Changes to a minibinder against a nuclear transport factor 2 family protein

The target is a nuclear transport factor 2 family protein from Acidobacteriota.

Target sequence: MPESRHHSEISPMKCLAPALAVSLLLLSNLSTYAQNQSSSDDSSAVRATVTNYIEAYYTGDAARMERTLHPHYLKQMIHADIPVRERTGAQMVQDVRANNAATLSEAQRSEQVIVLDISGSIASAKLVTPGWVDYMTLFKVDGHWKILSVVQRIDN

Starting binder sequence: MLSDLAREVARLLRRIRRQARRFSRFRRLPAPPPVRPGLDADDLREIIAYLMATMAAMLDEPDEEYQRLQDDLFNAIVKLYRELKRVESR

Every structure described here, and every gain or loss in binding, is computed rather than measured.

Round 1. The variant D71Y is predicted to be strongly destabilizing for binding. In the starting design, Asp71 of binder helix 4 forms salt bridges with the target's Arg85 and Arg87. With tyrosine there, no reliable binding pose emerges. A bulky, neutral ring probably cannot replace a carboxylate between two positive side chains. The starting design remains the incumbent.

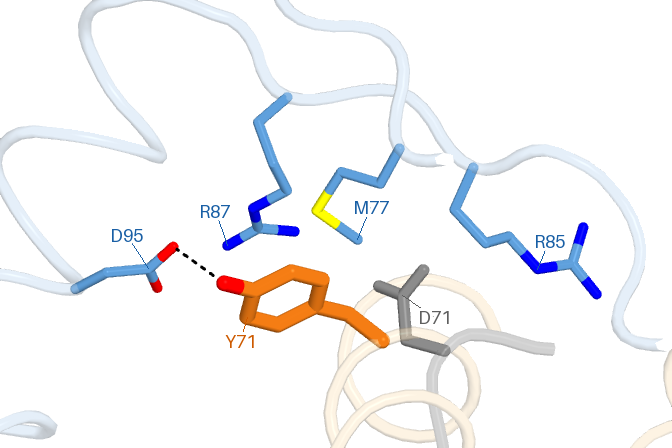
D71Y near target Arg85 and Arg87, with the old side chain in gray, the new one in orange and target residues in blue. In every panel, a dashed line is a polar contact in that particular model; the discussion ignores those that don't recur across predictions.

Round 2. The predicted effect of F74W on binding is sharply negative. Phe74, on binder helix 4, lies against the target's Met77, His79, Ile82, Arg85 and Ile154. The tryptophan variant cannot be placed with confidence, which suggests that this largely nonpolar site is particular about side-chain shape. Phe74 stays.

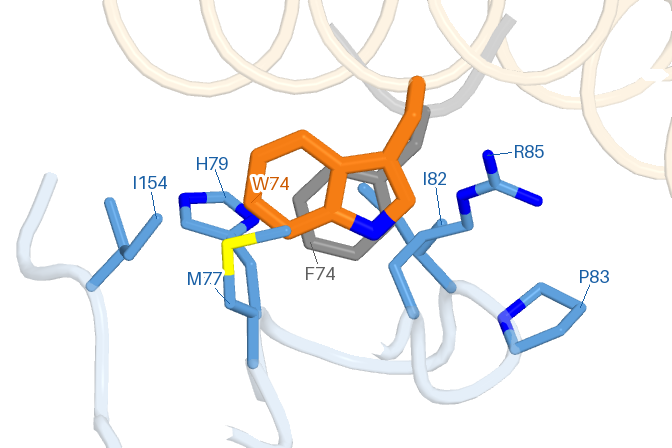
F74W among target Met77, His79, Ile82, Arg85 and Ile154.

Round 3. Here K85S is examined, and predicted binding is enhanced by it. Lysine and serine at this helix 4 position both touch the target's terminal Asn156, so the contacts do not explain the gain. Shedding a long, positive side chain may help against an arginine-bearing surface. The variant becomes the incumbent.

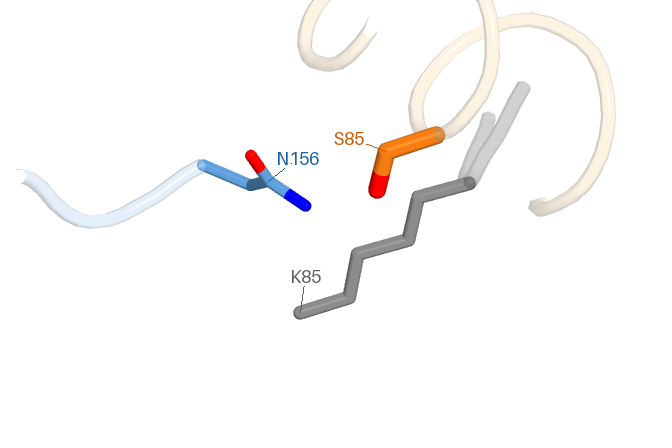
K85S beside target Asn156.

Round 4. Carrying Q70L, the modelled complex appears more stable than the incumbent. Gln70 of binder helix 4 both hydrogen-bonds to the target's Arg85 and rests against it, while leucine keeps only the packing. Arginine has a hydrocarbon stem, and covering it may be worth more than the lost bond. Leu70 is carried forward.

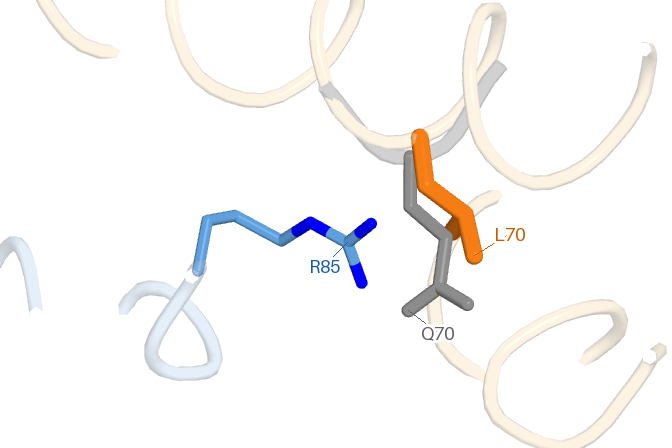
Q70L beside target Arg85.

Round 5. With M52L + R82I in the binder, predicted binding worsens greatly. Met52 on binder helix 3 covers the target's Asp81, Ile82 and Pro83. Arg82 on helix 4 hydrogen-bonds to the backbone of target Gly131 and Asp155 and touches Asn156. No dependable pose remains. Isoleucine cannot make those side-chain bonds, but the two changes cannot be judged separately. Both are dropped.

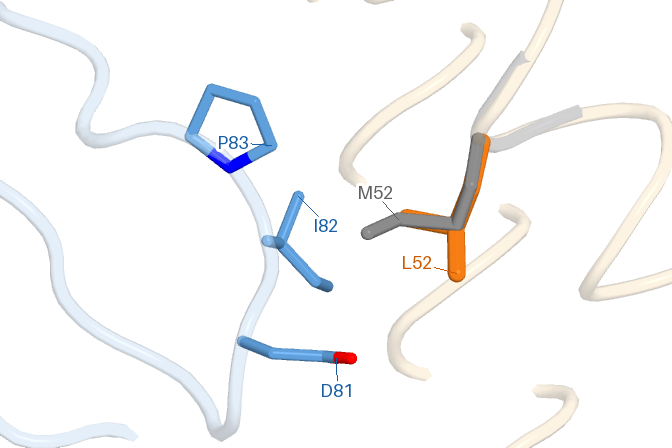
M52L, overlaid on the earlier design's pose, near target Asp81, Ile82 and Pro83.

Round 6. For F74P, predicted affinity is severely compromised, and the binder finds no convincing placement. Proline removes the ring that meets target Met77, Ile82, Arg85 and Ile154. It also lacks a backbone amide hydrogen and probably distorts helix 4. The incumbent stands.

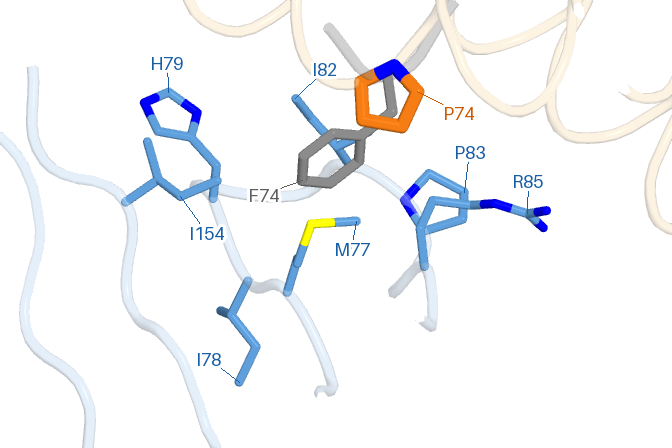
F74P, overlaid on the earlier design's pose, among target Met77, Ile82, Arg85 and Ile154.

Round 7. The variant L59Q + I77K is predicted to be destabilizing for binding. Leu59, in a binder loop, rests on the target's Pro83, which glutamine only grazes. On helix 4, Ile77 packs against target Ile82, whereas lysine hydrogen-bonds to the backbone of target His79 and Ile82.

Neighbors shift too. Binder Phe74 gains target His79 but loses Ile82, binder Val78 gains target Ile154, and binder Met52 loses target Asp81 and Pro83. The new bonds apparently fail to repay the lost packing on this loop, though neither change is isolated. The pair is discarded.

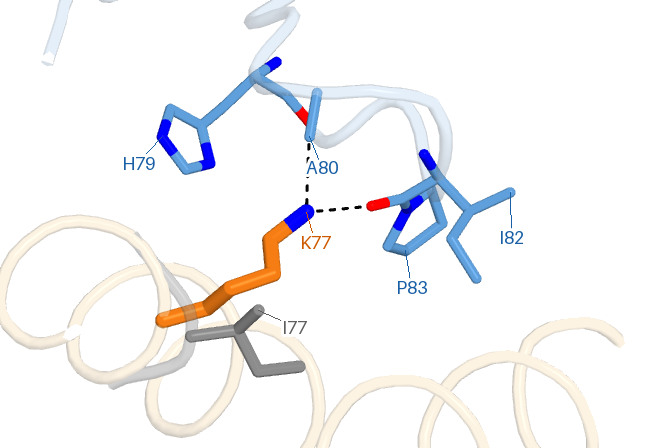
I77K near target His79, Ala80, Ile82 and Pro83.

Round 8. The computed effect of Q67H + F74Y on binding is strongly negative, with no trustworthy pose. Gln67 of binder helix 4 holds the target's Arg85 through two hydrogen bonds, one involving backbone, and histidine may not reproduce both. Tyrosine adds a hydroxyl to Phe74's mostly nonpolar surroundings. Either could contribute, and neither is kept.

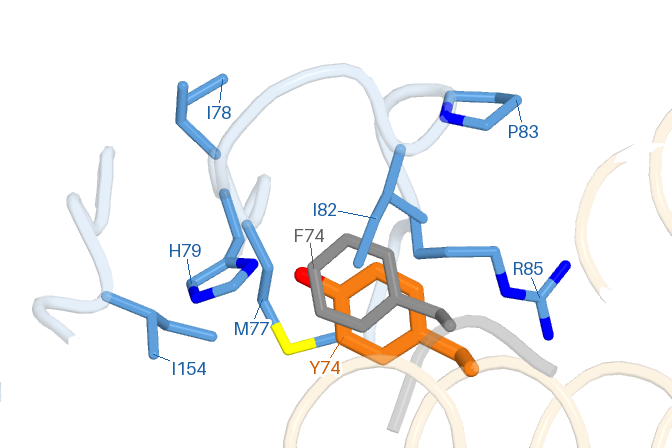
F74Y among target Met77, His79, Ile82, Arg85 and Ile154.

Round 9. Here L59F + F74L is examined, and predicted binding is greatly diminished. The pair puts a larger side chain at the binder's contact with target Pro83 and replaces the ring at position 74 with a smaller, branched group. No reliable pose results. Losing Phe74 is a plausible cause, given the earlier rounds, but Phe59 may share responsibility. The incumbent is retained.

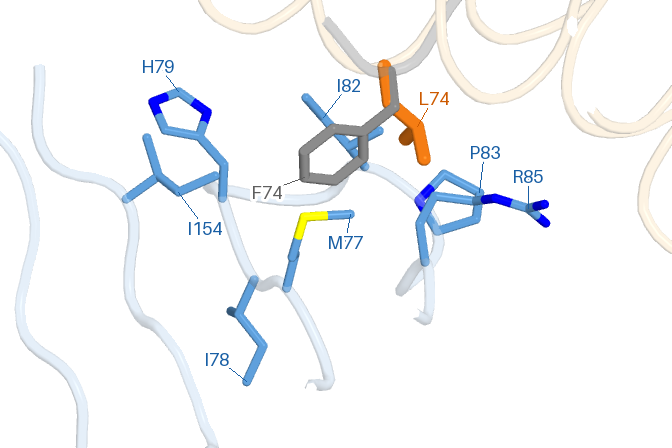
F74L, overlaid on the earlier design's pose, among target Met77, Ile82, Arg85 and Ile154.

Round 10. Carrying F74M + S85K, the modelled complex appears far less stable than the incumbent and has no well-defined pose. Restoring lysine beside target Asn156 undoes round 3, yet the starting design docks with that lysine. Suspicion therefore falls mainly on methionine, which is hydrophobic but lacks phenylalanine's flat, rigid face. Both changes are set aside.

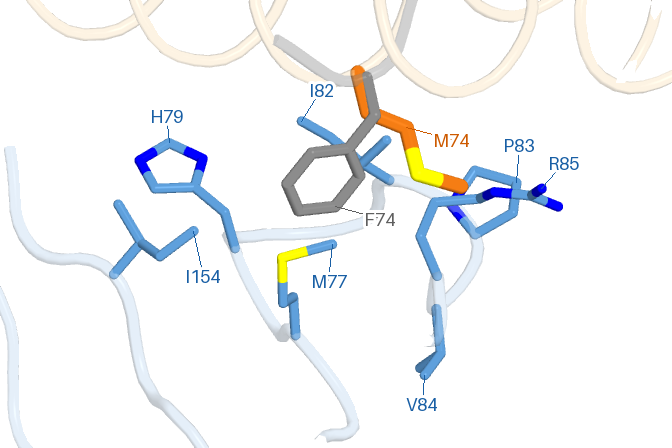
F74M, overlaid on the earlier design's pose, among target Met77, Ile82, Arg85 and Ile154.

Round 11. With P37E + M52I, the predicted verdict is much worse binding. Pro37 sits in a binder loop without lasting target contact, while Met52 lies on target Asp81, Ile82 and Pro83. The variant cannot be docked convincingly. Replacing proline could loosen the binder's fold, and isoleucine could alter the packing, but this round cannot distinguish the two. The pair is not adopted.

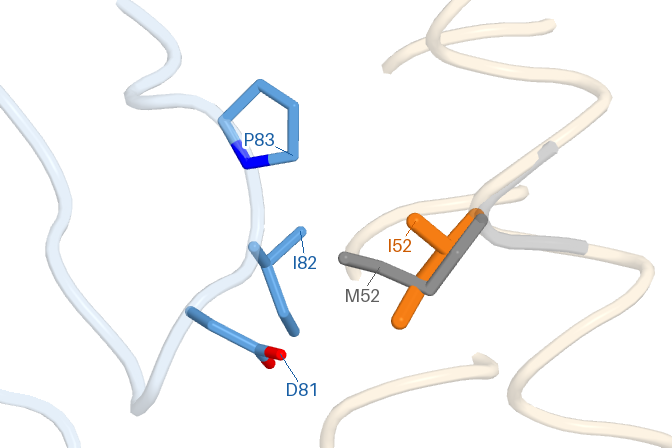
M52I, overlaid on the earlier design's pose, near target Asp81, Ile82 and Pro83.

Round 12. For I16A + A56R, predicted affinity is improved. Position 16, on binder helix 1, makes no steady target contact before or after. On helix 3, Ala56 also makes none, and arginine just brushes the target's Asp81 and Pro83. A positive charge near that aspartate may help, but such faint contact explains little, and the credit cannot be divided. Both changes enter the incumbent.

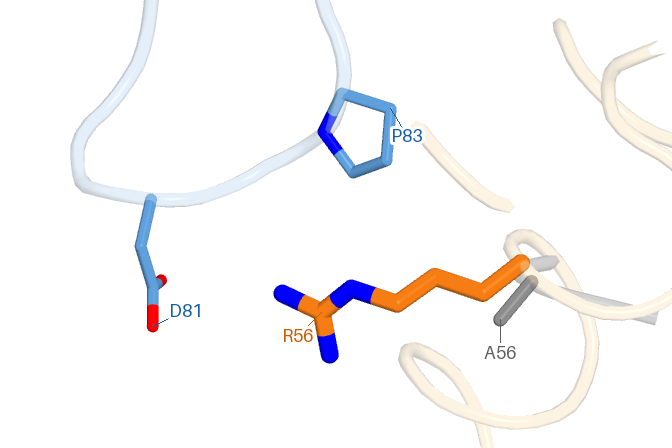
A56R near target Asp81 and Pro83.

Round 13. The variant M55S + I77A is predicted to be strongly destabilizing for binding. Met55 of binder helix 3 covers the target's Ile82 and Pro83, and binder Ile77 also meets target Ile82. Shortening both leaves no credible pose, perhaps because too much nonpolar cover is removed from one patch. The incumbent is unchanged.

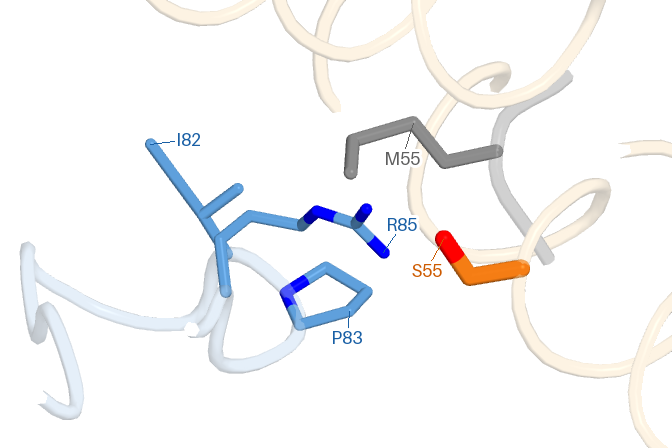
M55S, overlaid on the earlier design's pose, near target Ile82, Pro83 and Arg85.

Round 14. The predicted effect of M52I + I77A on binding is positive. Binder Ile52 keeps methionine's contacts with target Asp81, Ile82 and Pro83, and binder Ala77 still touches target Ile82. With the same partners, the gain has no obvious source, although the two side chains may fit better together. The pair is carried forward.

Each change has already appeared in an unsuccessful pair. This points toward P37E and M55S as the liabilities in rounds 11 and 13, although the surrounding sequences differ.

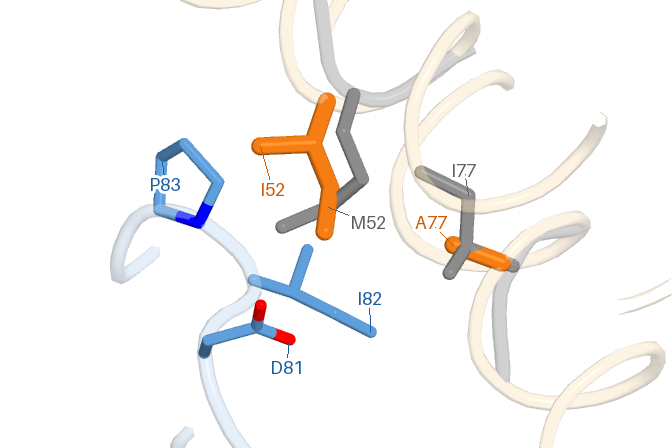
M52I + I77A around target Asp81, Ile82 and Pro83.

Round 15. Here A77W is examined, and predicted binding is sharply diminished, with no reliable pose. Alanine and isoleucine at this binder position both fit against target Ile82. Tryptophan's much larger ring system probably crowds that loop. Ala77 stays.

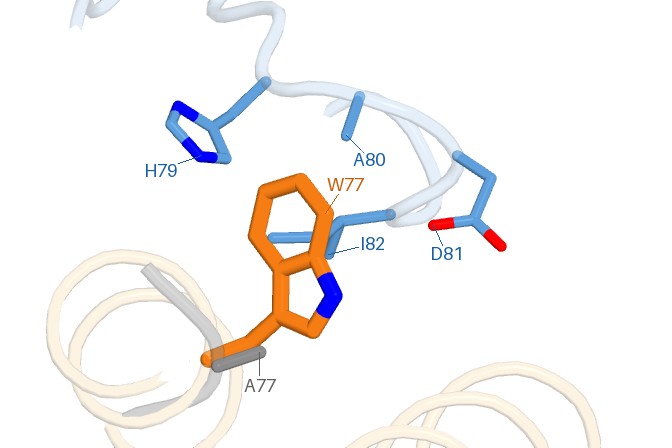
A77W, overlaid on the earlier design's pose, near target His79, Ala80, Asp81 and Ile82.

Round 16. Carrying Y81R, the modelled complex appears much less stable than the incumbent. Tyr81 of binder helix 4 lies against target His79, Ala80 and Ile82 and hydrogen-bonds to Asp81. Arginine keeps the first two contacts and forms a salt bridge with target Asp81, but loses Ile82. The charge pair seems a poor exchange for the ring's packing, so Tyr81 is retained.

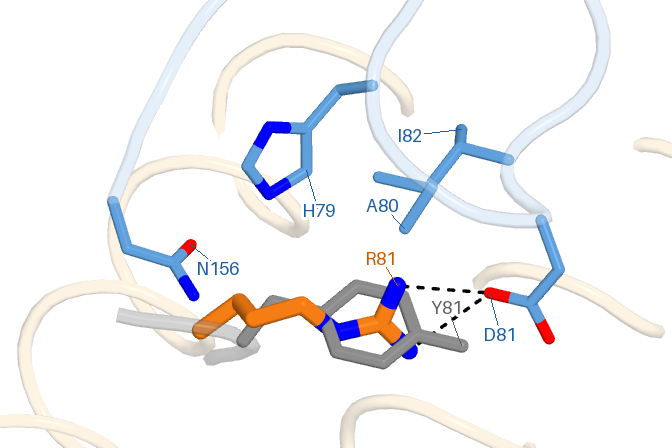
Y81R near target His79, Ala80, Asp81 and Ile82.

Round 17. With Q67H in the binder, predicted binding worsens. Histidine keeps one hydrogen bond to target Arg85 but loses the one involving backbone, which probably accounts for the decline. Because a pose survives here, F74Y is the likelier cause of the larger loss in round 8. Gln67 stays.

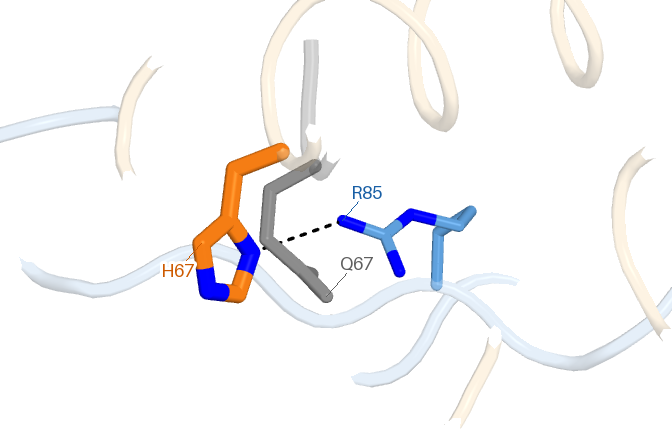
Q67H beside target Arg85.

The best design is the incumbent from round 14, carrying I16A + M52I + A56R + Q70L + I77A + K85S. It has a confidently modelled interface and is predicted to bind far better than the starting design.

Final binder sequence: MLSDLAREVARLLRRARRQARRFSRFRRLPAPPPVRPGLDADDLREIIAYLIATMRAMLDEPDEEYQRLLDDLFNAAVKLYRELSRVESR

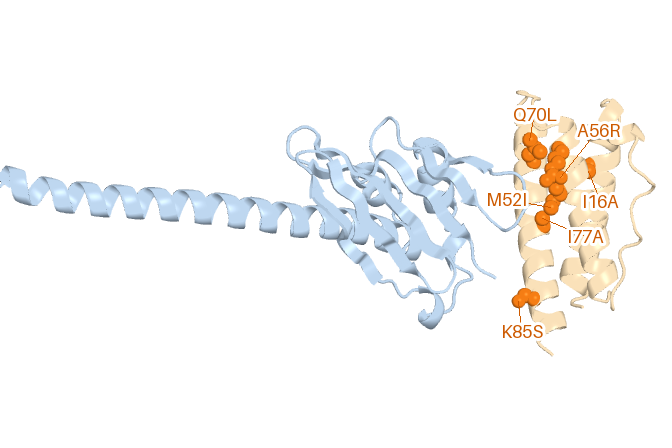
The final complex, with the target in pale blue, the binder in pale orange and side chains that differ from the start as orange spheres.

Against this target, the predictions favor a binder that grips the loop from His79 to Pro83 and the neighboring strand arginines. Binder position 74 calls for phenylalanine, set against target Met77, Ile82, Arg85 and Ile154. Binder Asp71 supplies negative charge to target Arg85 and Arg87, while Gln67 hydrogen-bonds to that same Arg85 and Leu70 packs against it.

Around the target loop, the favored cover is nonpolar: binder Ile52, Met55, Leu59 and Val78, a compact Ala77 alongside them, and Tyr81 providing both a ring and a hydrogen bond. At the target's C terminus, binder Arg82 bonds to backbone, and serine is preferred to lysine at binder position 85.

The predictions argue against replacing binder Phe74 or Asp71, placing a very bulky residue at position 77, or trading packing on target Ile82 for new polar bonds. They also suggest keeping binder Pro37, Met55, Leu59 and Arg82, though that evidence comes only from paired changes.